# Side-chain replacements in a minibinder against coiled-coil-helix-coiled-coil-helix domain-containing protein 7

The starting design is a 70-residue, three-helix minibinder modeled against coiled-coil-helix-coiled-coil-helix domain-containing protein 7 from Cimicoidea.

Target sequence: MANDSKLTRKERNLRAQLNNEENNPCYKEHVFSLNCLAQNNYNGEVCQNHFANYRTCRTFWHAVIRKRRNEGIEPHLPPLEERQTIKDNFLKKGAL

Starting design: MSIEEKLYKEIKKLYEKLKKIEDKNKRYAVLNAFVYEIEEEIFMSPEGEELLKKLDKIVEKLEKKFLKEE

Computed backbone of the complex, before any changes:
Amino acid sequence: MANDSKLTRKERNLRAQLNNEENNPCYKEHVFSLNCLAQNNYNGEVCQNHFANYRTCRTFWHAVIRKRRNEGIEPHLPPLEERQTIKDNFLKKGAL
Amino acid sequence: MSIEEKLYKEIKKLYEKLKKIEDKNKRYAVLNAFVYEIEEEIFMSPEGEELLKKLDKIVEKLEKKFLKEE
Repeated sequence: MANDSKLTRKERNLRAQLNNEENNPCYKEHVFSLNCLAQNNYNGEVCQNHFANYRTCRTFWHAVIRKRRNEGIEPHLPPLEERQTIKDNFLKKGAL
Repeated sequence: MSIEEKLYKEIKKLYEKLKKIEDKNKRYAVLNAFVYEIEEEIFMSPEGEELLKKLDKIVEKLEKKFLKEE
């Protein structure tokens, strides 16, 4: 029963990464999904739009990271301050 | 083993793990941790964009199955 009250070390590490805005560029979308679940007795069907938004966000940032990696730009995950500008430019242009 | 074969093997393991978890908050945490980890592997493959689309559909099905009030 030791693991029932605690996540594994790997699970705790990943949870910490996801709950950190610096490490998770989709932190707000993650929180929106968690809040929806909490507000709706964990009925995922009600929260599908939030889940889809989170997945779309992850797909976008993976593409950004890949482009930066291929171009030799570090850090591969953009600094926190640059992220809103990158997102806004993409929404205006429809392209990276 | 191909990256696609590894993906489906890992999804089967995830499915069995989710069945054993009753707490839906923990189910969501486990599912998201899995997706984050497997995306890192898929991202680097030549087939990555196609596999990410397949993963997205699979994750949607898992969400519907394991994050409902039942």

Binder helix 2 makes most of the contacts, running from target Y42 and L37, past L14, to H62 and R69. Helix 3 lies against target F51 and R55, and helix 1 contributes a salt bridge from K17 to target E11.

All structures and binding changes here are computed, and none comes from a laboratory measurement. Each candidate is built on and compared with the reference, the best design up to that point. Replaced residues always belong to the binder.

## V30->R

V30, in helix 2, only grazes target E11. Applied to this binder, V30->R is predicted to yield a looser binder. The candidate has no reliable placement and is dropped. Arginine could in principle pair with the glutamate, but its length may be hard to accommodate here.

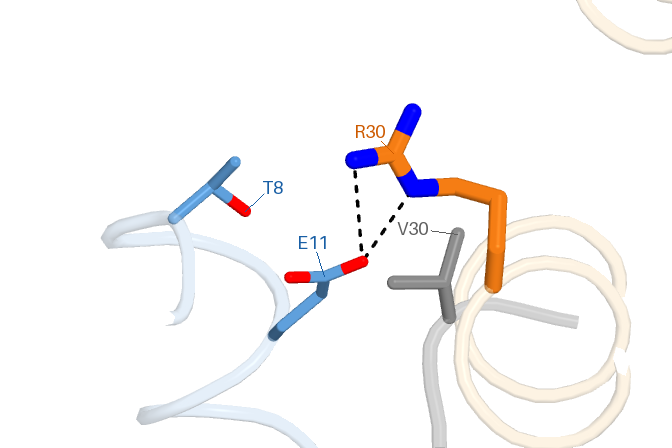
V30->R near target T8 and E11, with the old side chain in gray, the new in orange and target residues in blue. Here and below, any dashes link polar atoms that lie close in one sampled model; the text follows the consensus of the predictions, so the two can differ.

## E69->T

E69, in the C-terminal tail, rests against target N43. The modeled complex suggests that E69->T leaves binding about the same. Threonine keeps that contact, so the charge appears dispensable. The reference is unchanged.

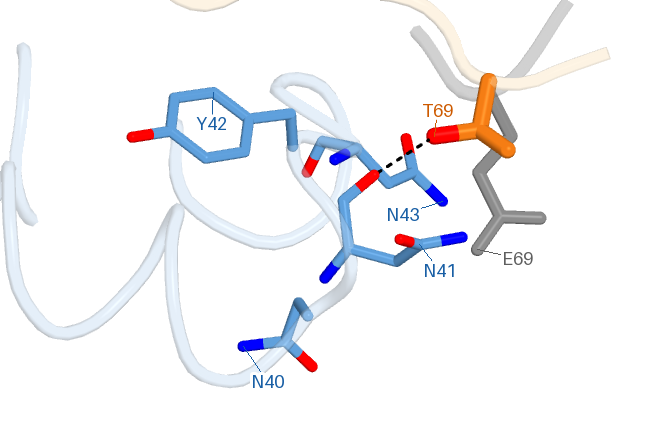
E69->T beside target N41, Y42 and N43.

## I11->V, Y28->F and L67->F

I11, in helix 1, has no consistent target contact. Y28, in helix 2, lies against target L34, L37 and F51, while L67, in the tail, touches F51 and forms a backbone hydrogen bond with target G44. The predicted effect of these replacements is to strengthen binding greatly, and the candidate becomes the reference.

V11 stays clear of the target. F28 now sits against target H30, S33, L34 and L37, and F67 reaches L37 while keeping the backbone bond. Binder N25 also gains a hydrogen bond to target Y42. Two nonpolar rings plausibly suit this leucine-rich surface, although no replacement can be credited alone.

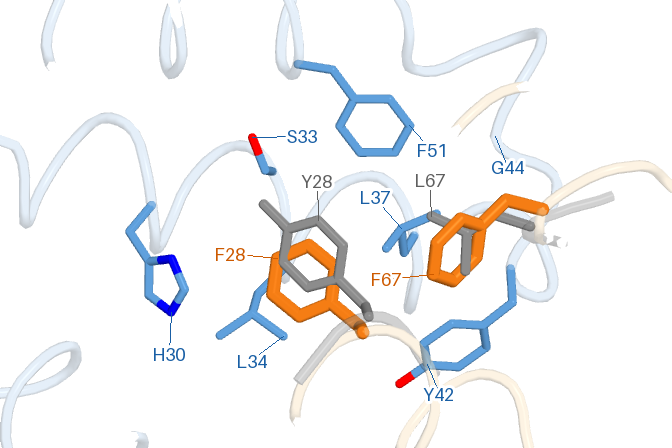
Y28->F and L67->F among target H30, S33, L34, L37, G44 and F51.

## Y36->W

Y36, midway along helix 2, covers target L14 and L18 and hydrogen-bonds to Q17. The Y36->W variant shows much poorer predicted binding and is discarded. Tryptophan keeps L18 and reaches target P25, R58 and H62, but gives up L14 and Q17. Binder A29, N32 and A33 lose contacts too, suggesting that the differently shaped ring shifts the helix.

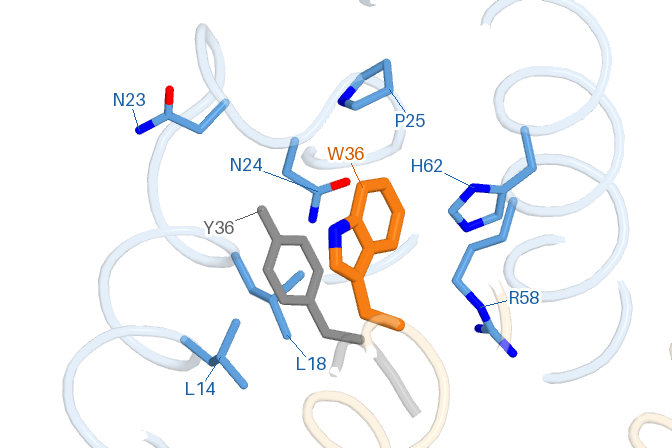
Y36->W with target L14, L18, P25, R58 and H62.

## Y36->F

This replacement removes just the hydroxyl from the tyrosine that contacts target L14, Q17 and L18. Y36->F is predicted to yield a far looser binder. No dependable pose emerges, and tyrosine stays. Both phenylalanine and tryptophan lack the hydroxyl, so a polar tip on the ring may matter here.

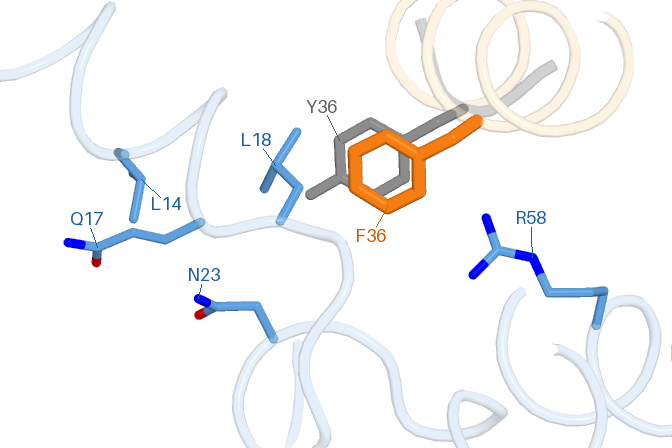
Y36->F near target L14, Q17 and L18.

## N25->K, V35->Q and V59->W

In helix 2, N25 touches and hydrogen-bonds to target Y42, and V35 brushes target R58. V59, in helix 3, leans on target R55. Modeling suggests that these replacements loosen binding greatly. The arrangement of the complex becomes uncertain, and none is kept. All three enlarge the side chain, so crowding is possible, as is a cost from losing the bond to Y42.

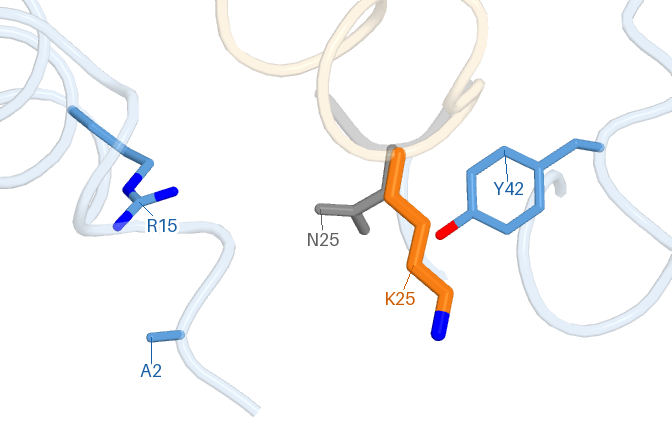
N25->K with target A2, R15 and Y42.

## Y36->N, E37->F and F67->L

Y36 contacts target L14, Q17 and L18, and its neighbor E37 forms a salt bridge with target K10. F67, in the tail, meets target L37 and G44. The computed effect of the three replacements is to weaken binding sharply. The candidate lacks a credible docked position and is set aside. It removes two interface rings and a charge pair at once, any of which could contribute.

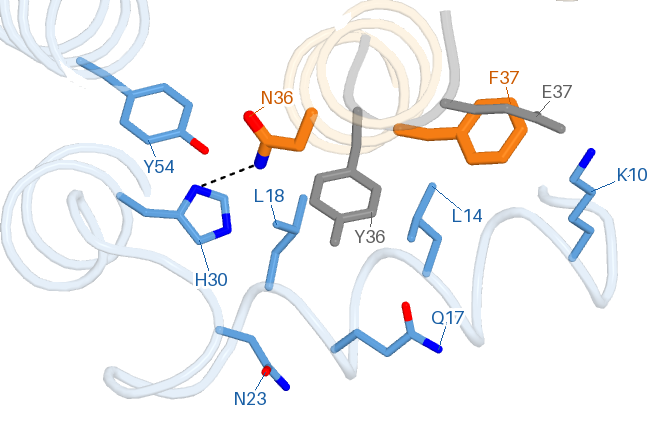
Y36->N and E37->F near target K10, L14, Q17 and L18.

## E49->L, D56->P and K68->H

In helix 3, E49 lightly contacts target R66 and D56 forms a salt bridge with target R55. K68, in the tail, skims target E45. This variant shows much poorer predicted binding. Its placement is unresolved, and the reference stands. Proline removes the salt bridge and may distort the helix, though its effect is not separated from the others.

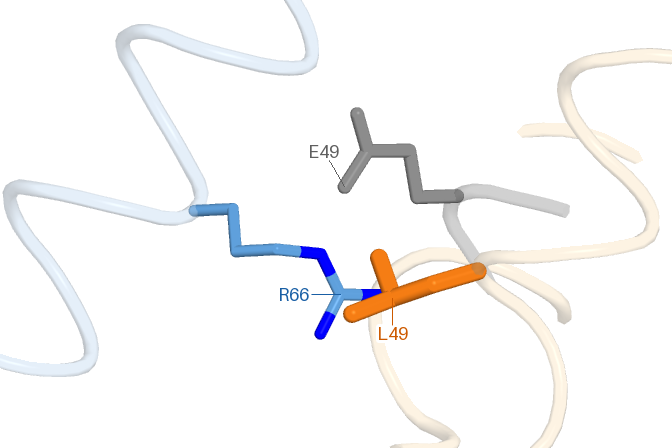
E49->L near target R66, with the variant laid onto the earlier design's pose.

## N32->H

N32, in helix 2, sits against target H30. N32->H is expected to yield a much looser binder and is not retained. Histidine contacts target Y54 instead, while binder A29, A33 and L52 lose contact with target L7, E11 and H62, respectively. The larger ring may unsettle the fit well beyond its own site.

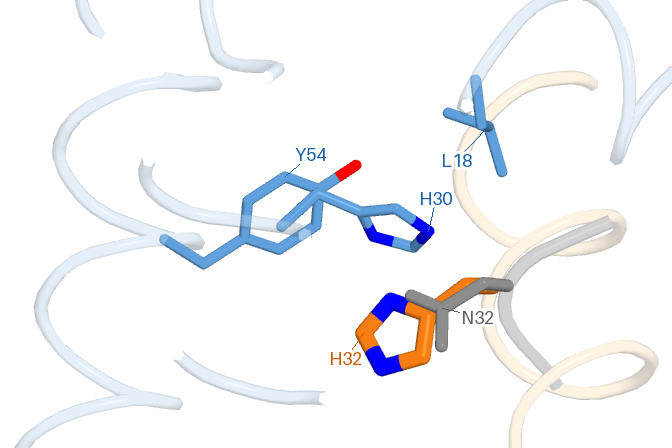
N32->H among target L18, H30 and Y54.

## K24->P, F43->I and E63->Y

K24, at the start of helix 2, touches target Y42. F43, near the other end, lies against target H62, I65 and R66, with backbone hydrogen bonds to R66 and R69. E63, in helix 3, contacts target F51 and pairs with R55. The modeled complex suggests that these replacements tighten binding, and the candidate becomes the reference.

P24 keeps target Y42, I43 keeps all but the bond to R69, and Y63 keeps F51 without the salt bridge. Binder Y36 gains packing with target Q17 and R58, and E37 with L14. Proline is well tolerated at helix starts, and tyrosine is a natural partner for F51, but their individual contributions are unknown.

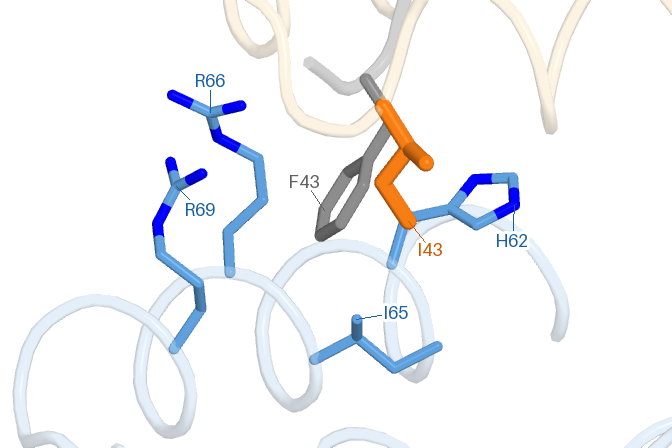
F43->I against target H62, I65, R66 and R69.

## E39->Q

E39, in helix 2, forms a salt bridge with target R58 and rests on H62. The predicted effect of E39->Q is to weaken binding severely. No well-defined complex results, and glutamate stays. Glutamine is nearly the same size but neutral, which points to the negative charge as important beside the target's arginines.

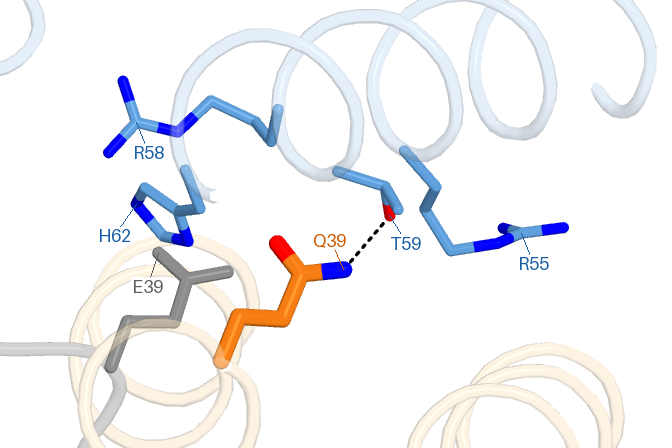
E39->Q near target R55, R58 and H62.

## E37->D, G48->V and E49->L

E37 pairs with target K10 and touches L14, while G48 and E49, early in helix 3, make marginal contact with target R66. The variant shows far poorer computed binding. It has no trustworthy pose and is dropped. Aspartate may be too short to bridge to K10, or the two nonpolar side chains may fit badly near R66.

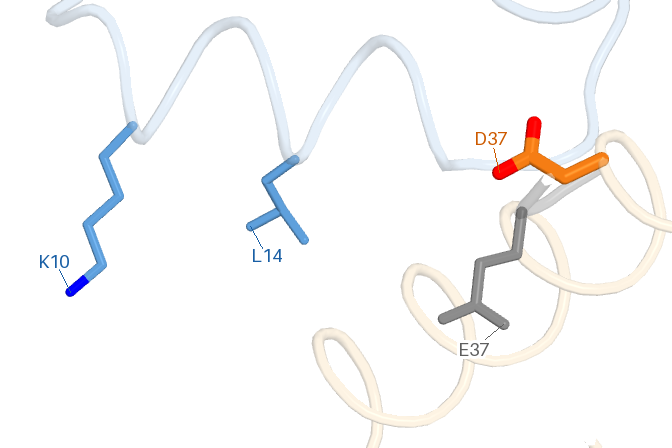
E37->D beside target K10 and L14.

## I21->L, A33->I and L52->Y

I21, in the loop before helix 2, has no lasting target contact. A33, in helix 2, meets target L14, and L52, in helix 3, meets target H62. Together, the replacements are predicted to yield a much looser binder, and none is carried forward.

L21 grazes target N3, and I33 contacts target E11, L14 and R15. Y52 lies along target R58, T59 and H62, hydrogen-bonding to R55 and the T59 backbone. These added contacts do not explain the decline.

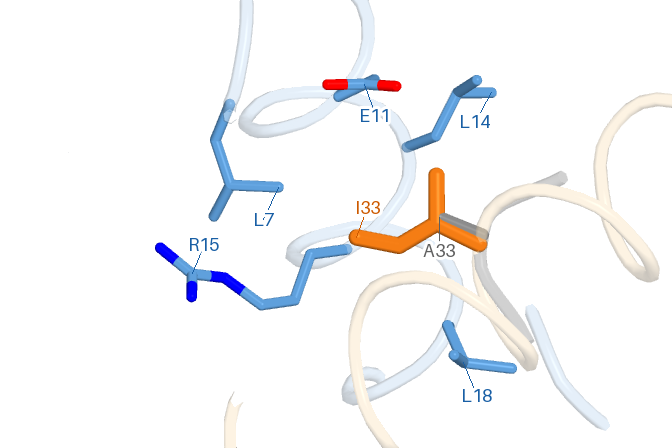
A33->I among target E11, L14 and R15.

## M44->S, P46->Y and E60->W

M44, at the end of helix 2, touches target R69 and H76 and has a backbone hydrogen bond to R69. P46, in the next loop, and E60, in helix 3, only brush target R66 and R55, respectively. Modeling suggests that these replacements loosen binding substantially. The binder cannot be placed reliably, and the reference stands. The two large rings may crowd the interface edge, but the cause is unresolved.

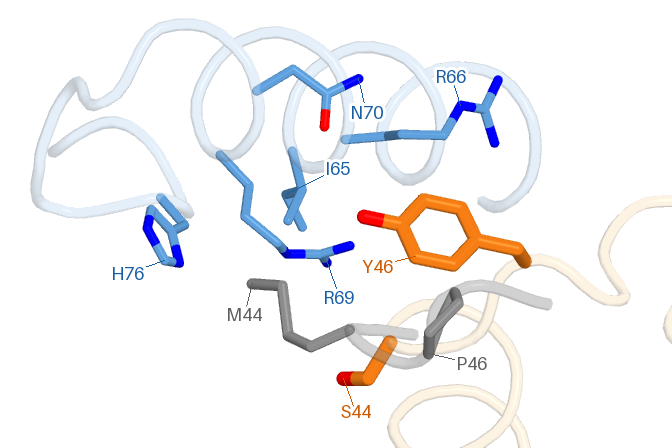
M44->S and P46->Y near target R66, R69 and H76.

## N25->I, V30->H and E40->W

All three positions lie in helix 2. N25 contacts target Y42, V30 skims target L7 and E11, and E40 skims target R58. The expected effect of the replacements is to weaken binding greatly, and they are discarded.

I25 contacts target L34, A38 and Y42, H30 of the binder meets target E11, and W40 reaches target I65. However, binder Y36 loses target L14 and its bond to Q17, and D56 loses packing with target R55. The new contacts may come at the expense of established ones.

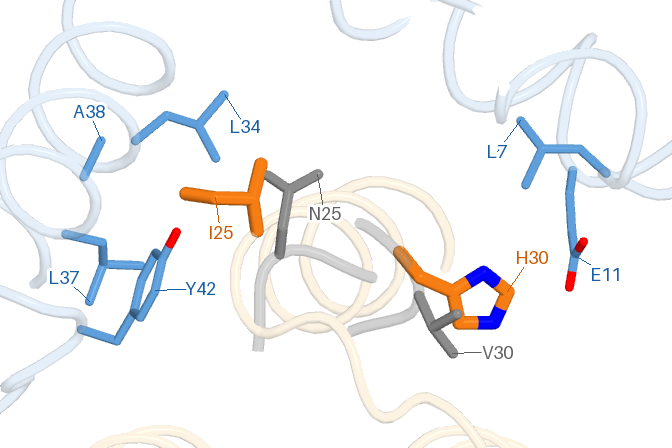
N25->I and V30->H with target E11, L34, A38 and Y42.

## E49->Y

E49, in helix 3, has only glancing contact with target R66. The E49->Y variant shows much poorer predicted binding. Its pose is indeterminate, and glutamate is retained. Both candidates containing E49->L also remove this charge and fare similarly, so attraction to the basic surface may matter despite little direct contact.

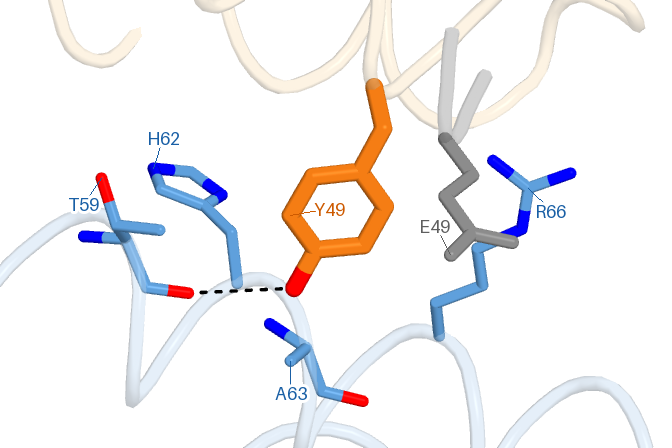
E49->Y near target T59, H62 and R66.

## M44->K

M44 ends helix 2 against target R69 and H76, with a backbone hydrogen bond to R69. Applied to the reference, M44->K is predicted to yield a tighter binder and is kept.

Lysine makes no persistent target contact, and binder E39 regains a hydrogen bond to target H62. Binder I43 loses packing with target I65 and R66, and Y36 loses its bond to target Q17, so that bond cannot be the whole reason tyrosine is preferred. The contacts do not clearly explain the gain.

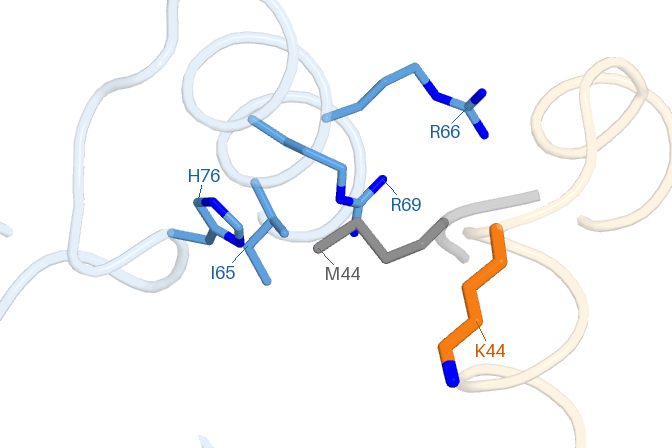
M44->K near target I65, R66, R69 and H76.

## The final design and what the target favors

The best design carries I11->V, K24->P, Y28->F, F43->I, M44->K, E63->Y and L67->F. It is predicted to bind far better than the starting design, and its interface is modeled with confidence.

Final design: MSIEEKLYKEVKKLYEKLKKIEDPNKRFAVLNAFVYEIEEEIIKSPEGEELLKKLDKIVEKLYKKFFKEE

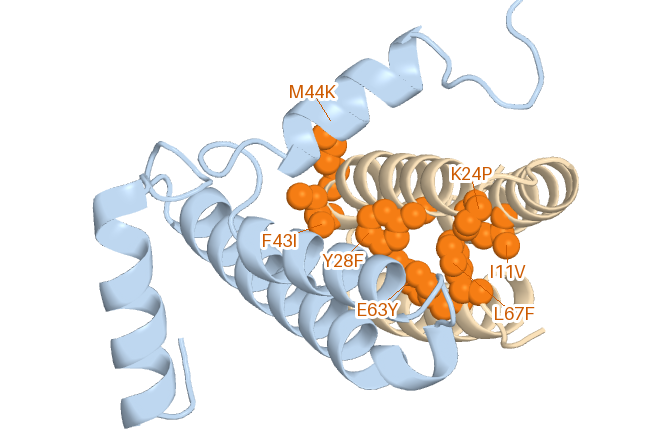
The whole final complex, with the target in pale blue, the binder in pale orange and side chains that differ from the start as orange spheres.

The predictions favor an interface carried by helix 2. Single replacements give the clearest support to tyrosine at 36, over target L14, Q17 and L18, and to glutamate at 39, beside target R55, R58 and H62. They also favor the compact V30 and N32, an acidic E49 near target R66, and lysine over methionine at 44. Position 69 tolerates threonine.

Evidence from combined replacements is less direct. It favors phenylalanines at 28 and 67 around target L37, tyrosine at 63 against target F51, proline at 24 and isoleucine at 43. It is also consistent with keeping N25 beside target Y42, a small residue at 33, and the acidic E37 and D56 opposite target K10 and R55.

The predictions disfavor neutralizing E39 or E49, altering the Y36 ring, and placing bulkier side chains at 30 or 32. Extra contacts alone are a poor guide, since several candidates gain them while their predicted binding falls.